# Designing an antibody Fv against HypA

The target is the hydrogenase maturation factor HypA from a candidate division WOR-3 bacterium.

Target sequence: MHEAAITRSMLNLVLAAAGREHASRITRITLAVGREAGVVPDCVQHYFDQLKAGTPAENATLEFRAVPLVLRCPHCNREFSELADICACNAGAEVISGRELIVESIELADTPRSTRQA

Starting Fv, with each chain numbered sequentially: VH: EVQLVESGGGLVQPGGSLRLSCAASGFTFSDYAMHWVRQAPGKGLEWVSAIYGPRGSTYYADSVKGRFTISRDNSKNTLYLQMNSLRAEDTAVYYCARLEFIPEGGQRVLDVWGQGTLVTVSS VL: DIQMTQSPSSLSASVGDRVTITCQASQDIITELNWYQQKPGKAPKLLIYDASTLYTGVPSRFSGSGSGTDFTFTISSLQPEDIATYYCQQNLLTTLTFGQGTKVEIK

Modelled complex:
């Protein structure tokens, strides 16, 4: 499953980052998702809810930030938000943004008090 | 050392109720999700129920939904399984198991199991 | 729910033989698969997680492979202490499921 594998990879990156920071819990994960990333956010949310259970991310909120499409003509350097709006240079279009699928940020929390018993 | 000990099994009539306990020691009980897994005589393992996190989110196998209730008392380091409306097919050894998180690869495993307690449902 | 189908249901082999058990999931589970060993009268014991990673203290004669829906568990050289029933278990969903088990005996 495409979204399941993507979600597994995203969660592994997030858990590794939390481990490097010695955090006991992750409270929020923000994904920057381009309009042309080919990813269904609801499917990612579904697999996140399954895979997070029993991990430091168990109670984390997953948020999606949409990244708009930005195209640029390599000849005239004008930028466009839609392919239909491209200039008449016939030079093609360079994708500047809108294909992203990245972990933009994570929020962490300290060790819960109940786990620090001596 | 990490240890889980089940108790409360026994003979019960169909339609009856029974409460199982699992006493935990050697680790910070409240940090771990806990599971019940059962095994009918001569049969394979069947997952029954889980309780996750400090808020106690609970999950059940379809075969026991509405009849069994998992709970925990973190102050007593004890996991419970309340079994109501028991049926002959609930006859099994019931194991409690601890869910451990392995940071490498973000993996979750049932790393510690109790010895089990036998529940027999028979007229 | 995800169904897990093991094959064979039982097998007999000689000490030193290579033993192979397969496990098939009813849907793609990536590598979210664990293998457990259960000796007669005992609780199950974790051997392998994430399809192929040996758990701490597990002898290297045990191995696992596969991804997606088809998984393989191998004992490279069967030992007398390996008499047990072996179970695969999917770990993709919070509602866990086990295969029906494979009983391994020595001839």
């Amino acid at each position: 499953m495409h979204e399941a594998a993507i979600t597994r990879s995203m969660l592994n990156l997030v858990l590794a980052a939390a481990g490097r920071e010695h955090a006991s819990r992750i409270t929020r994960i923000t994904l920057a998702v381009g309009r042309e990333a080919g990813v269904v956010p609801d499917c990612v949310q579904h697999y996140f809810d399954q895979l997070k259970a029993g991990t430091p991310a168990e109670n984390a909120t997953l948020e999606f930030r949409a990244v708009p499409l930005v195209l640029r003509c390599p000849h005239c350097n004008r930028e466009f938000s839609e392919l239909a709006d491209i200039c008449a240079c016939n030079a093609g279009a360079e994708v500047i943004s809108g294909r992203e699928l990245i972990v933009e940020s994570i929020e962490l929390a300290d060790t819960p008090r109940s786990t620090r018993q001596a | 050392e990490v240890q889980l000990v089940e108790s409360g099994g026994g003979l019960v009539q169909p339609g009856g109720s029974l409460r199982l306990s699992c006493a935990a020691s050697g680790f910070t009980f409240s940090d771990y999700a806990m599971h019940w897994v059962r095994q009918a005589p001569g049969k394979g393992l069947e997952w029954v129920s889980a309780i996750y996190g400090p808020r106690g989110s609970t999950y059940y196998a379809d075969s026991v939904k509405g009849r069994f209730t998992i709970s925990r008392d973190n102050s007593k380091n004890t996991l419970y399984l309340q079994m109501n409306s028991l049926r002959a097919e609930d006859t099994a050894v019931y194991y409690c198991a601890r869910l451990e998180f392995i940071p490498e690869g973000g993996q979750r495993v049932l790393d510690v199991w109790g010895q089990g307690t036998l529940v027999t449902v028979s007229s | 729910d995800i169904q897990m189908t093991q094959s064979p249901s039982s097998l007999s082999a000689s000490v030193g033989d290579r033993v192979t058990i397969t496990c098939q999931a009813s849907q793609d589970i990536i590598t979210e698969l664990n293998w457990y060993q259960q000796k007669p009268g005992k609780a199950p014991k974790l051997l392998i997680y994430d399809a192929s990673t040996l758990y701490t203290g597990v002898p290297s004669r045990f191995s696992g492979s596969g991804s997606g829906t088809d998984f393989t568990f191998t004992i490279s050289s069967l030992q007398p202490e390996d008499i047990a029933t072996y179970y695969c278990q999917q770990n993709l969903l919070t509602t866990l499921t086990f295969g029906q088990g494979t009983k391994v005996e020595i001839k």

All structures and binding effects described here, however plausible, are computed predictions rather than measurements.

## The heavy chain at the target's loop

Round 1 makes H:P54A in CDR-H2 and H:F101Y in CDR-H3 (H: and L: mark the heavy and light chains; target residues have no prefix). The predicted effect is positive, and this design becomes the parent, the best so far, on which further edits are made. H:F101 rests against L15, T55 and P56, while the tyrosine keeps only the latter two. Position H:54 merely shifts from grazing N59 to grazing E58. A ring with a polar tip may suit this loop, but neither edit can be credited alone.

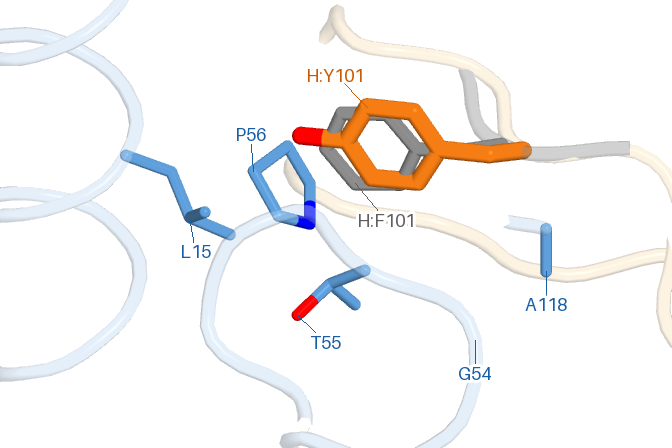
H:F101Y near L15, T55 and P56, with the old side chain gray, the new one orange and target residues blue. The close-ups each come from a single predicted structure, whose polar contacts are dashed; the discussion ignores those that don't recur across predictions.

Round 2 combines H:D31S with the reversal H:Y101F. The result is inferior by the score, so the parent stays. Phenylalanine regains L15, but H:R108 loses its contact with G54. In CDR-H1, H:31 trades a backbone hydrogen bond with A118 for packing against R116 in the target's tail. Together with round 1, this suggests a preference for tyrosine at H:101, though the evidence again comes from paired edits.

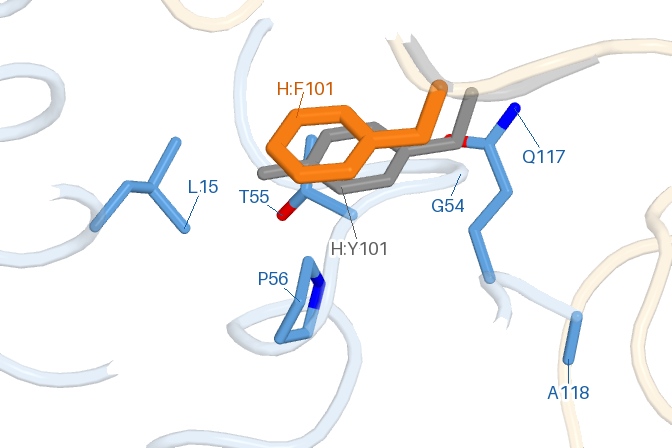
H:Y101F beside L15, G54, T55 and P56.

## Around R8 and L51

With H:G106Y and L:L92D in round 3, the modelled interaction gets much weaker, and the pair is dropped. In the parent, H:G106 of CDR-H3 lightly brushes R8, N12, L15 and T55, while L:L92 of CDR-L3 lies against Y47 and L51. The variant cannot be placed reliably, so its contacts are unknown. Putting a carboxylate against a hydrophobic patch is a plausible cause, since the charge would shed water without gaining a partner.

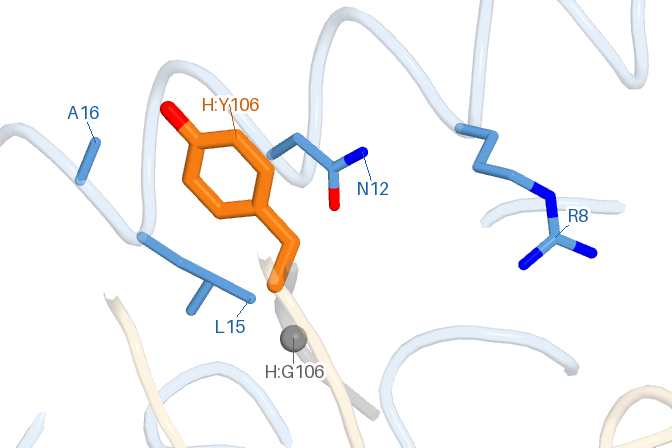
H:G106Y beside R8, N12, L15 and A16.

Round 4 introduces H:G53E and H:R108W. This design is far less likely to bind, by the model, and is discarded with no dependable binding position. The parent's H:R108, in CDR-H3, hydrogen-bonds to the backbone of L51 and A53 and lies along L51, G54 and T55. Tryptophan cannot reproduce arginine's reach and array of donors. The new glutamate in CDR-H2 also brings negative charge near E58, so either edit could be responsible.

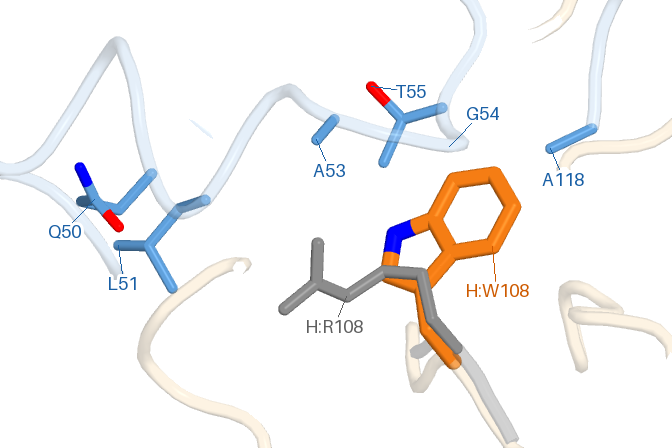
H:R108W overlaid on the parent's pose, near Q50, L51, A53, G54 and T55.

Round 5 shortens a CDR-L1 side chain with L:I30V. The predicted effect is neutral, and isoleucine is retained. Both residues cover A4 and A5 on the target's first helix, so the extra carbon seems dispensable. Elsewhere, H:D31 gains a backbone hydrogen bond to R116 and H:R108 loses contact with G54.

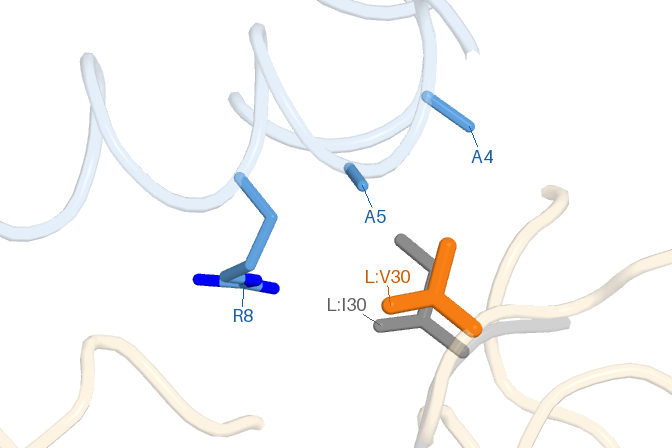
L:I30V next to A4, A5 and R8.

Round 6 pairs H:G105Y with L:I30R. The predicted effect is strongly negative; no reliable complex emerges, and neither edit is kept. Arginine replaces a nonpolar contact with A4 and A5 by a positive charge close to R8, which may repel it. Tyrosine adds bulk to CDR-H3 where glycine only skims R8 and N12, and could crowd the helix.

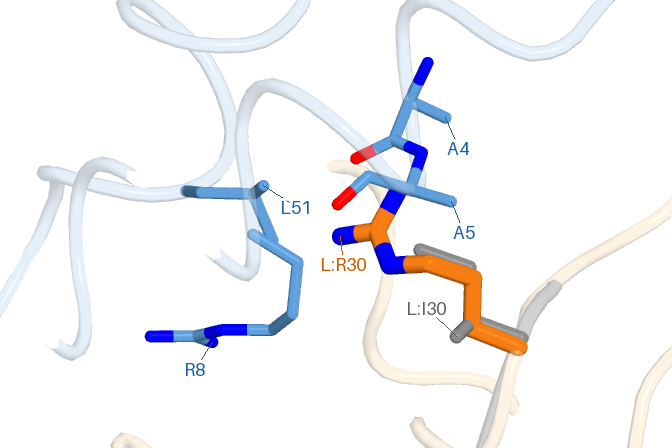
L:I30R overlaid on the parent's pose, near A4, A5, R8 and L51.

## The heavy-chain tyrosines

Round 7 makes the single edit H:Y52F in CDR-H2. The modelled interaction becomes far weaker, so tyrosine stays. H:Y52 sits against A53, G54 and E58, whereas the phenylalanine variant has no trustworthy placement. Only a hydroxyl has been removed, which suggests that this group matters, perhaps by suiting the polar edge of the loop. No hydrogen bond to the target is seen from it, however, so the contacts do not explain the size of the loss.

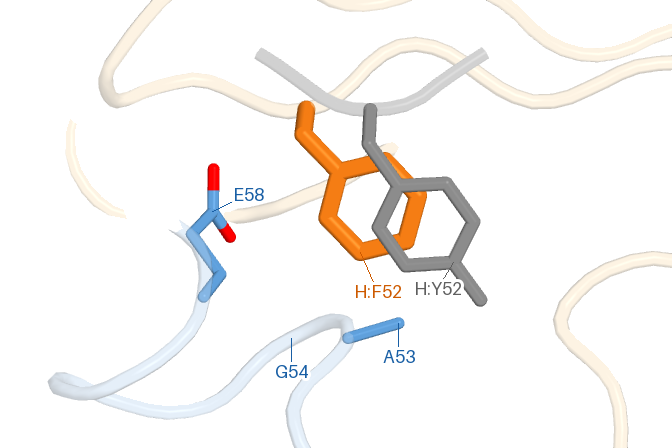
H:Y52F beside A53, G54 and E58.

Round 8 makes H:Y32T in CDR-H1. The design is superior by the score and becomes the parent. The tyrosine only grazes Q117 and A118, and threonine has no persistent target contact. The gain belongs to this edit, although no new contact accounts for it.

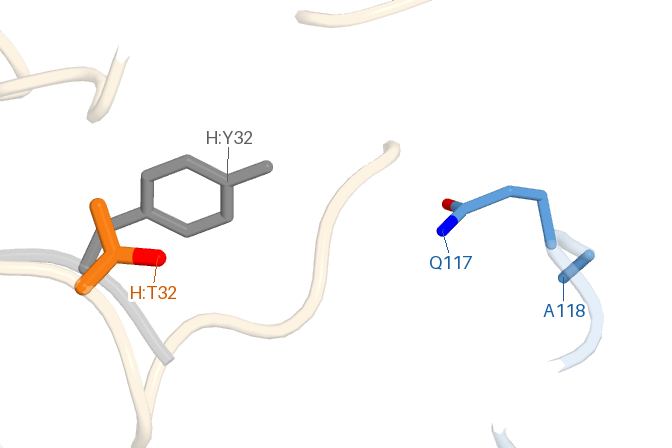
H:Y32T near Q117 and A118.

Round 9 brings together H:Y52V, H:G106Y, H:R108K and L:L93I. Binding is much less likely, by the model, which finds no convincing arrangement, and the parent stands. Valine removes the ring that covers A53 and G54. Lysine keeps the charge of H:R108 but has fewer ways to bond to the backbone of L51 and A53. The other edits alter residues that hydrogen-bond to R8 (H:G106) and lean on Q50 (L:L93). Given round 7, losing H:Y52 could be enough to explain the result.

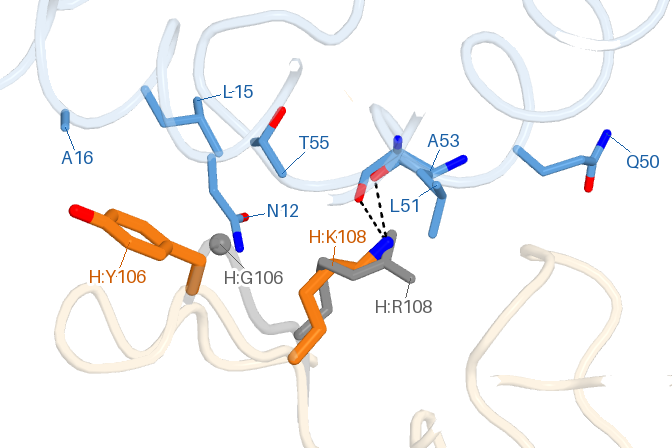
H:R108K and H:G106Y among N12, L15, A16, Q50, L51, A53 and T55.

## The first helix and Q50

Round 10 makes H:A54P, H:G105T, H:G106Y and L:T94V. The modelled interaction gets stronger, and all four edits pass into the new parent. H:Y106 preserves the glycine's backbone hydrogen bond to R8 and adds packing against N12, L15 and A16. H:T105 gives up that position's bond to R8, the restored H:P54 still just brushes E58 and N59, and L:V94 in CDR-L3 holds Q50 as threonine does.

The ring spread across the helix is the most visible gain, but it is not tested alone. Its presence here suggests that the losses in rounds 3 and 9 arise from the accompanying edits, or that it needs its new neighbors.

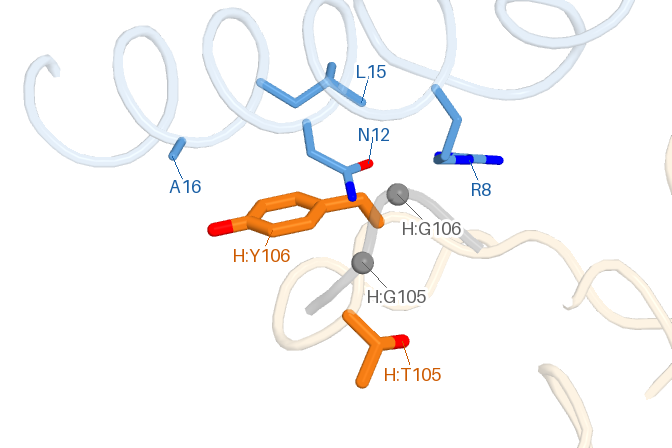
H:G106Y and H:G105T along R8, N12, L15 and A16.

Round 11 tries L:V94K. The design is about level by the score, and valine remains. Lysine keeps the backbone hydrogen bond and packing at Q50 and also reaches A53, while H:G53 gains a backbone bond to E58. A bond made by the main chain can survive very different side chains, which probably explains this tolerance.

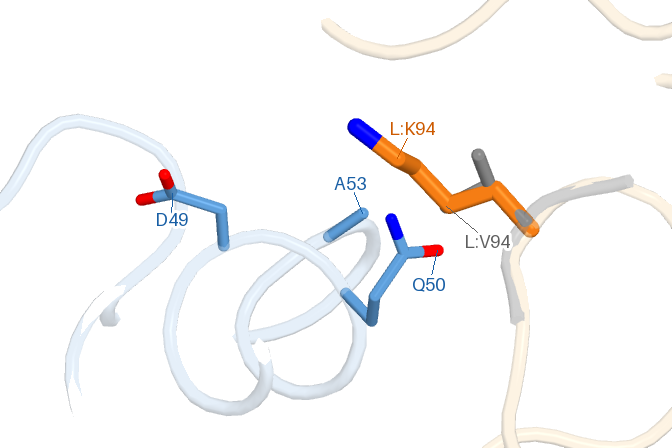
L:V94K near D49, Q50 and A53.

Round 12 combines H:L99I, H:Y106S, H:Q107G and L:E32P. The predicted effect is sharply negative, leaving no credible pose, and the set is rejected. Serine lacks the ring that covers N12, L15 and A16. Proline removes the salt bridge from L:E32 to R8, replaces a side chain that rests on L51, and may distort CDR-L1. These seem likelier causes than the edits at H:L99 and H:Q107, which only skirt G54 and R8, respectively.

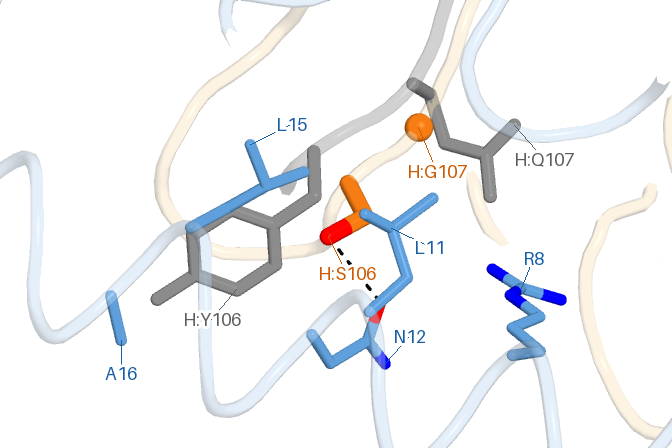
H:Y106S and H:Q107G beside R8, L11, N12, L15 and A16.

Round 13 makes H:D31Q, H:L99T, L:I30L and L:V94S. The modelled interaction gets weaker, so the parent is unchanged. L:L30 adds R8 to its contacts with A4 and A5, and L:S94 exchanges packing on Q50 for another hydrogen bond to it. H:Q31 grazes R25, H:T99 loses a faint contact with G54, and H:G53 gains a bond to E58. Meanwhile, L:E32 comes away from L51 and L:L92 from Y47. The lost nonpolar packing may outweigh the added hydrogen bonds.

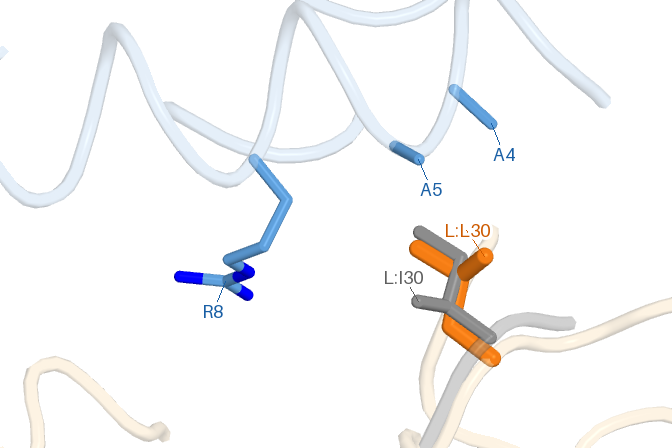
L:I30L next to A4, A5 and R8.

Round 14 makes H:D31V, H:R55G, L:S52T and L:V94I. Binding is about as likely as before, by the model, and the edits are not adopted. The first three positions have little or no target contact before or after. L:I94 keeps both interactions with Q50 and extends to A53, without evident benefit.

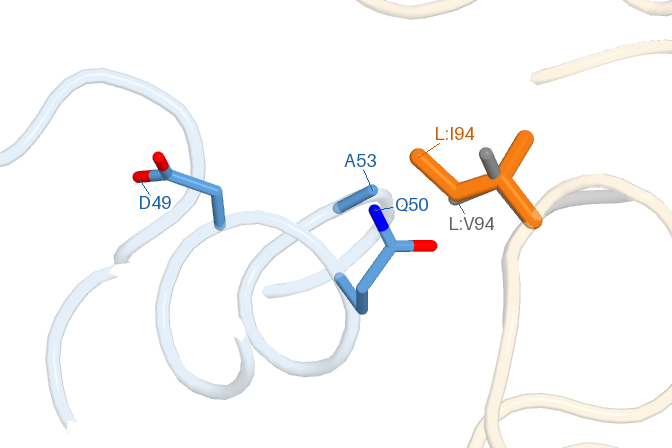
L:V94I near D49, Q50 and A53.

## What the HypA surface favors

The best design comes from round 10 and differs from the start by H:Y32T, H:F101Y, H:G105T, H:G106Y and L:T94V. It is far superior to the starting Fv by the score, although its predicted interface carries only moderate confidence.

Final sequence: VH: EVQLVESGGGLVQPGGSLRLSCAASGFTFSDTAMHWVRQAPGKGLEWVSAIYGPRGSTYYADSVKGRFTISRDNSKNTLYLQMNSLRAEDTAVYYCARLEYIPETYQRVLDVWGQGTLVTVSS VL: DIQMTQSPSSLSASVGDRVTITCQASQDIITELNWYQQKPGKAPKLLIYDASTLYTGVPSRFSGSGSGTDFTFTISSLQPEDIATYYCQQNLLVTLTFGQGTKVEIK

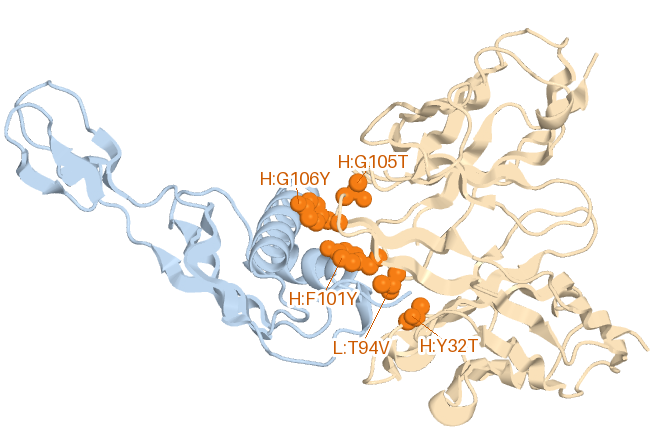
The final complex, with the target pale blue, the Fv pale orange and side chains that differ from the start shown as orange spheres.

The predictions favor three tyrosines: H:Y52 against A53 and G54, H:Y101 against L15, T55 and P56, and H:Y106 across N12, L15 and A16. Only the first is tested by a single edit, where even phenylalanine is strongly disfavored. The models also retain H:R108, which bonds to the backbone of A53 despite lying near the like charge of R8, and the acidic L:E32, which pairs with R8.

Nonpolar light-chain residues complete the predicted interface: isoleucine or valine at L:30 over A4 and A5, L:L92 on Y47 and L51, and L:L93 on Q50. Position L:94 bonds to Q50 through its backbone and accepts valine, isoleucine or lysine, while H:32 does better with threonine than tyrosine.

On the evidence of combined edits, the predictions argue against placing charges on the nonpolar patches at L:30 and L:92, replacing H:R108 or L:E32, shrinking H:Y106, or trading packing for extra hydrogen bonds.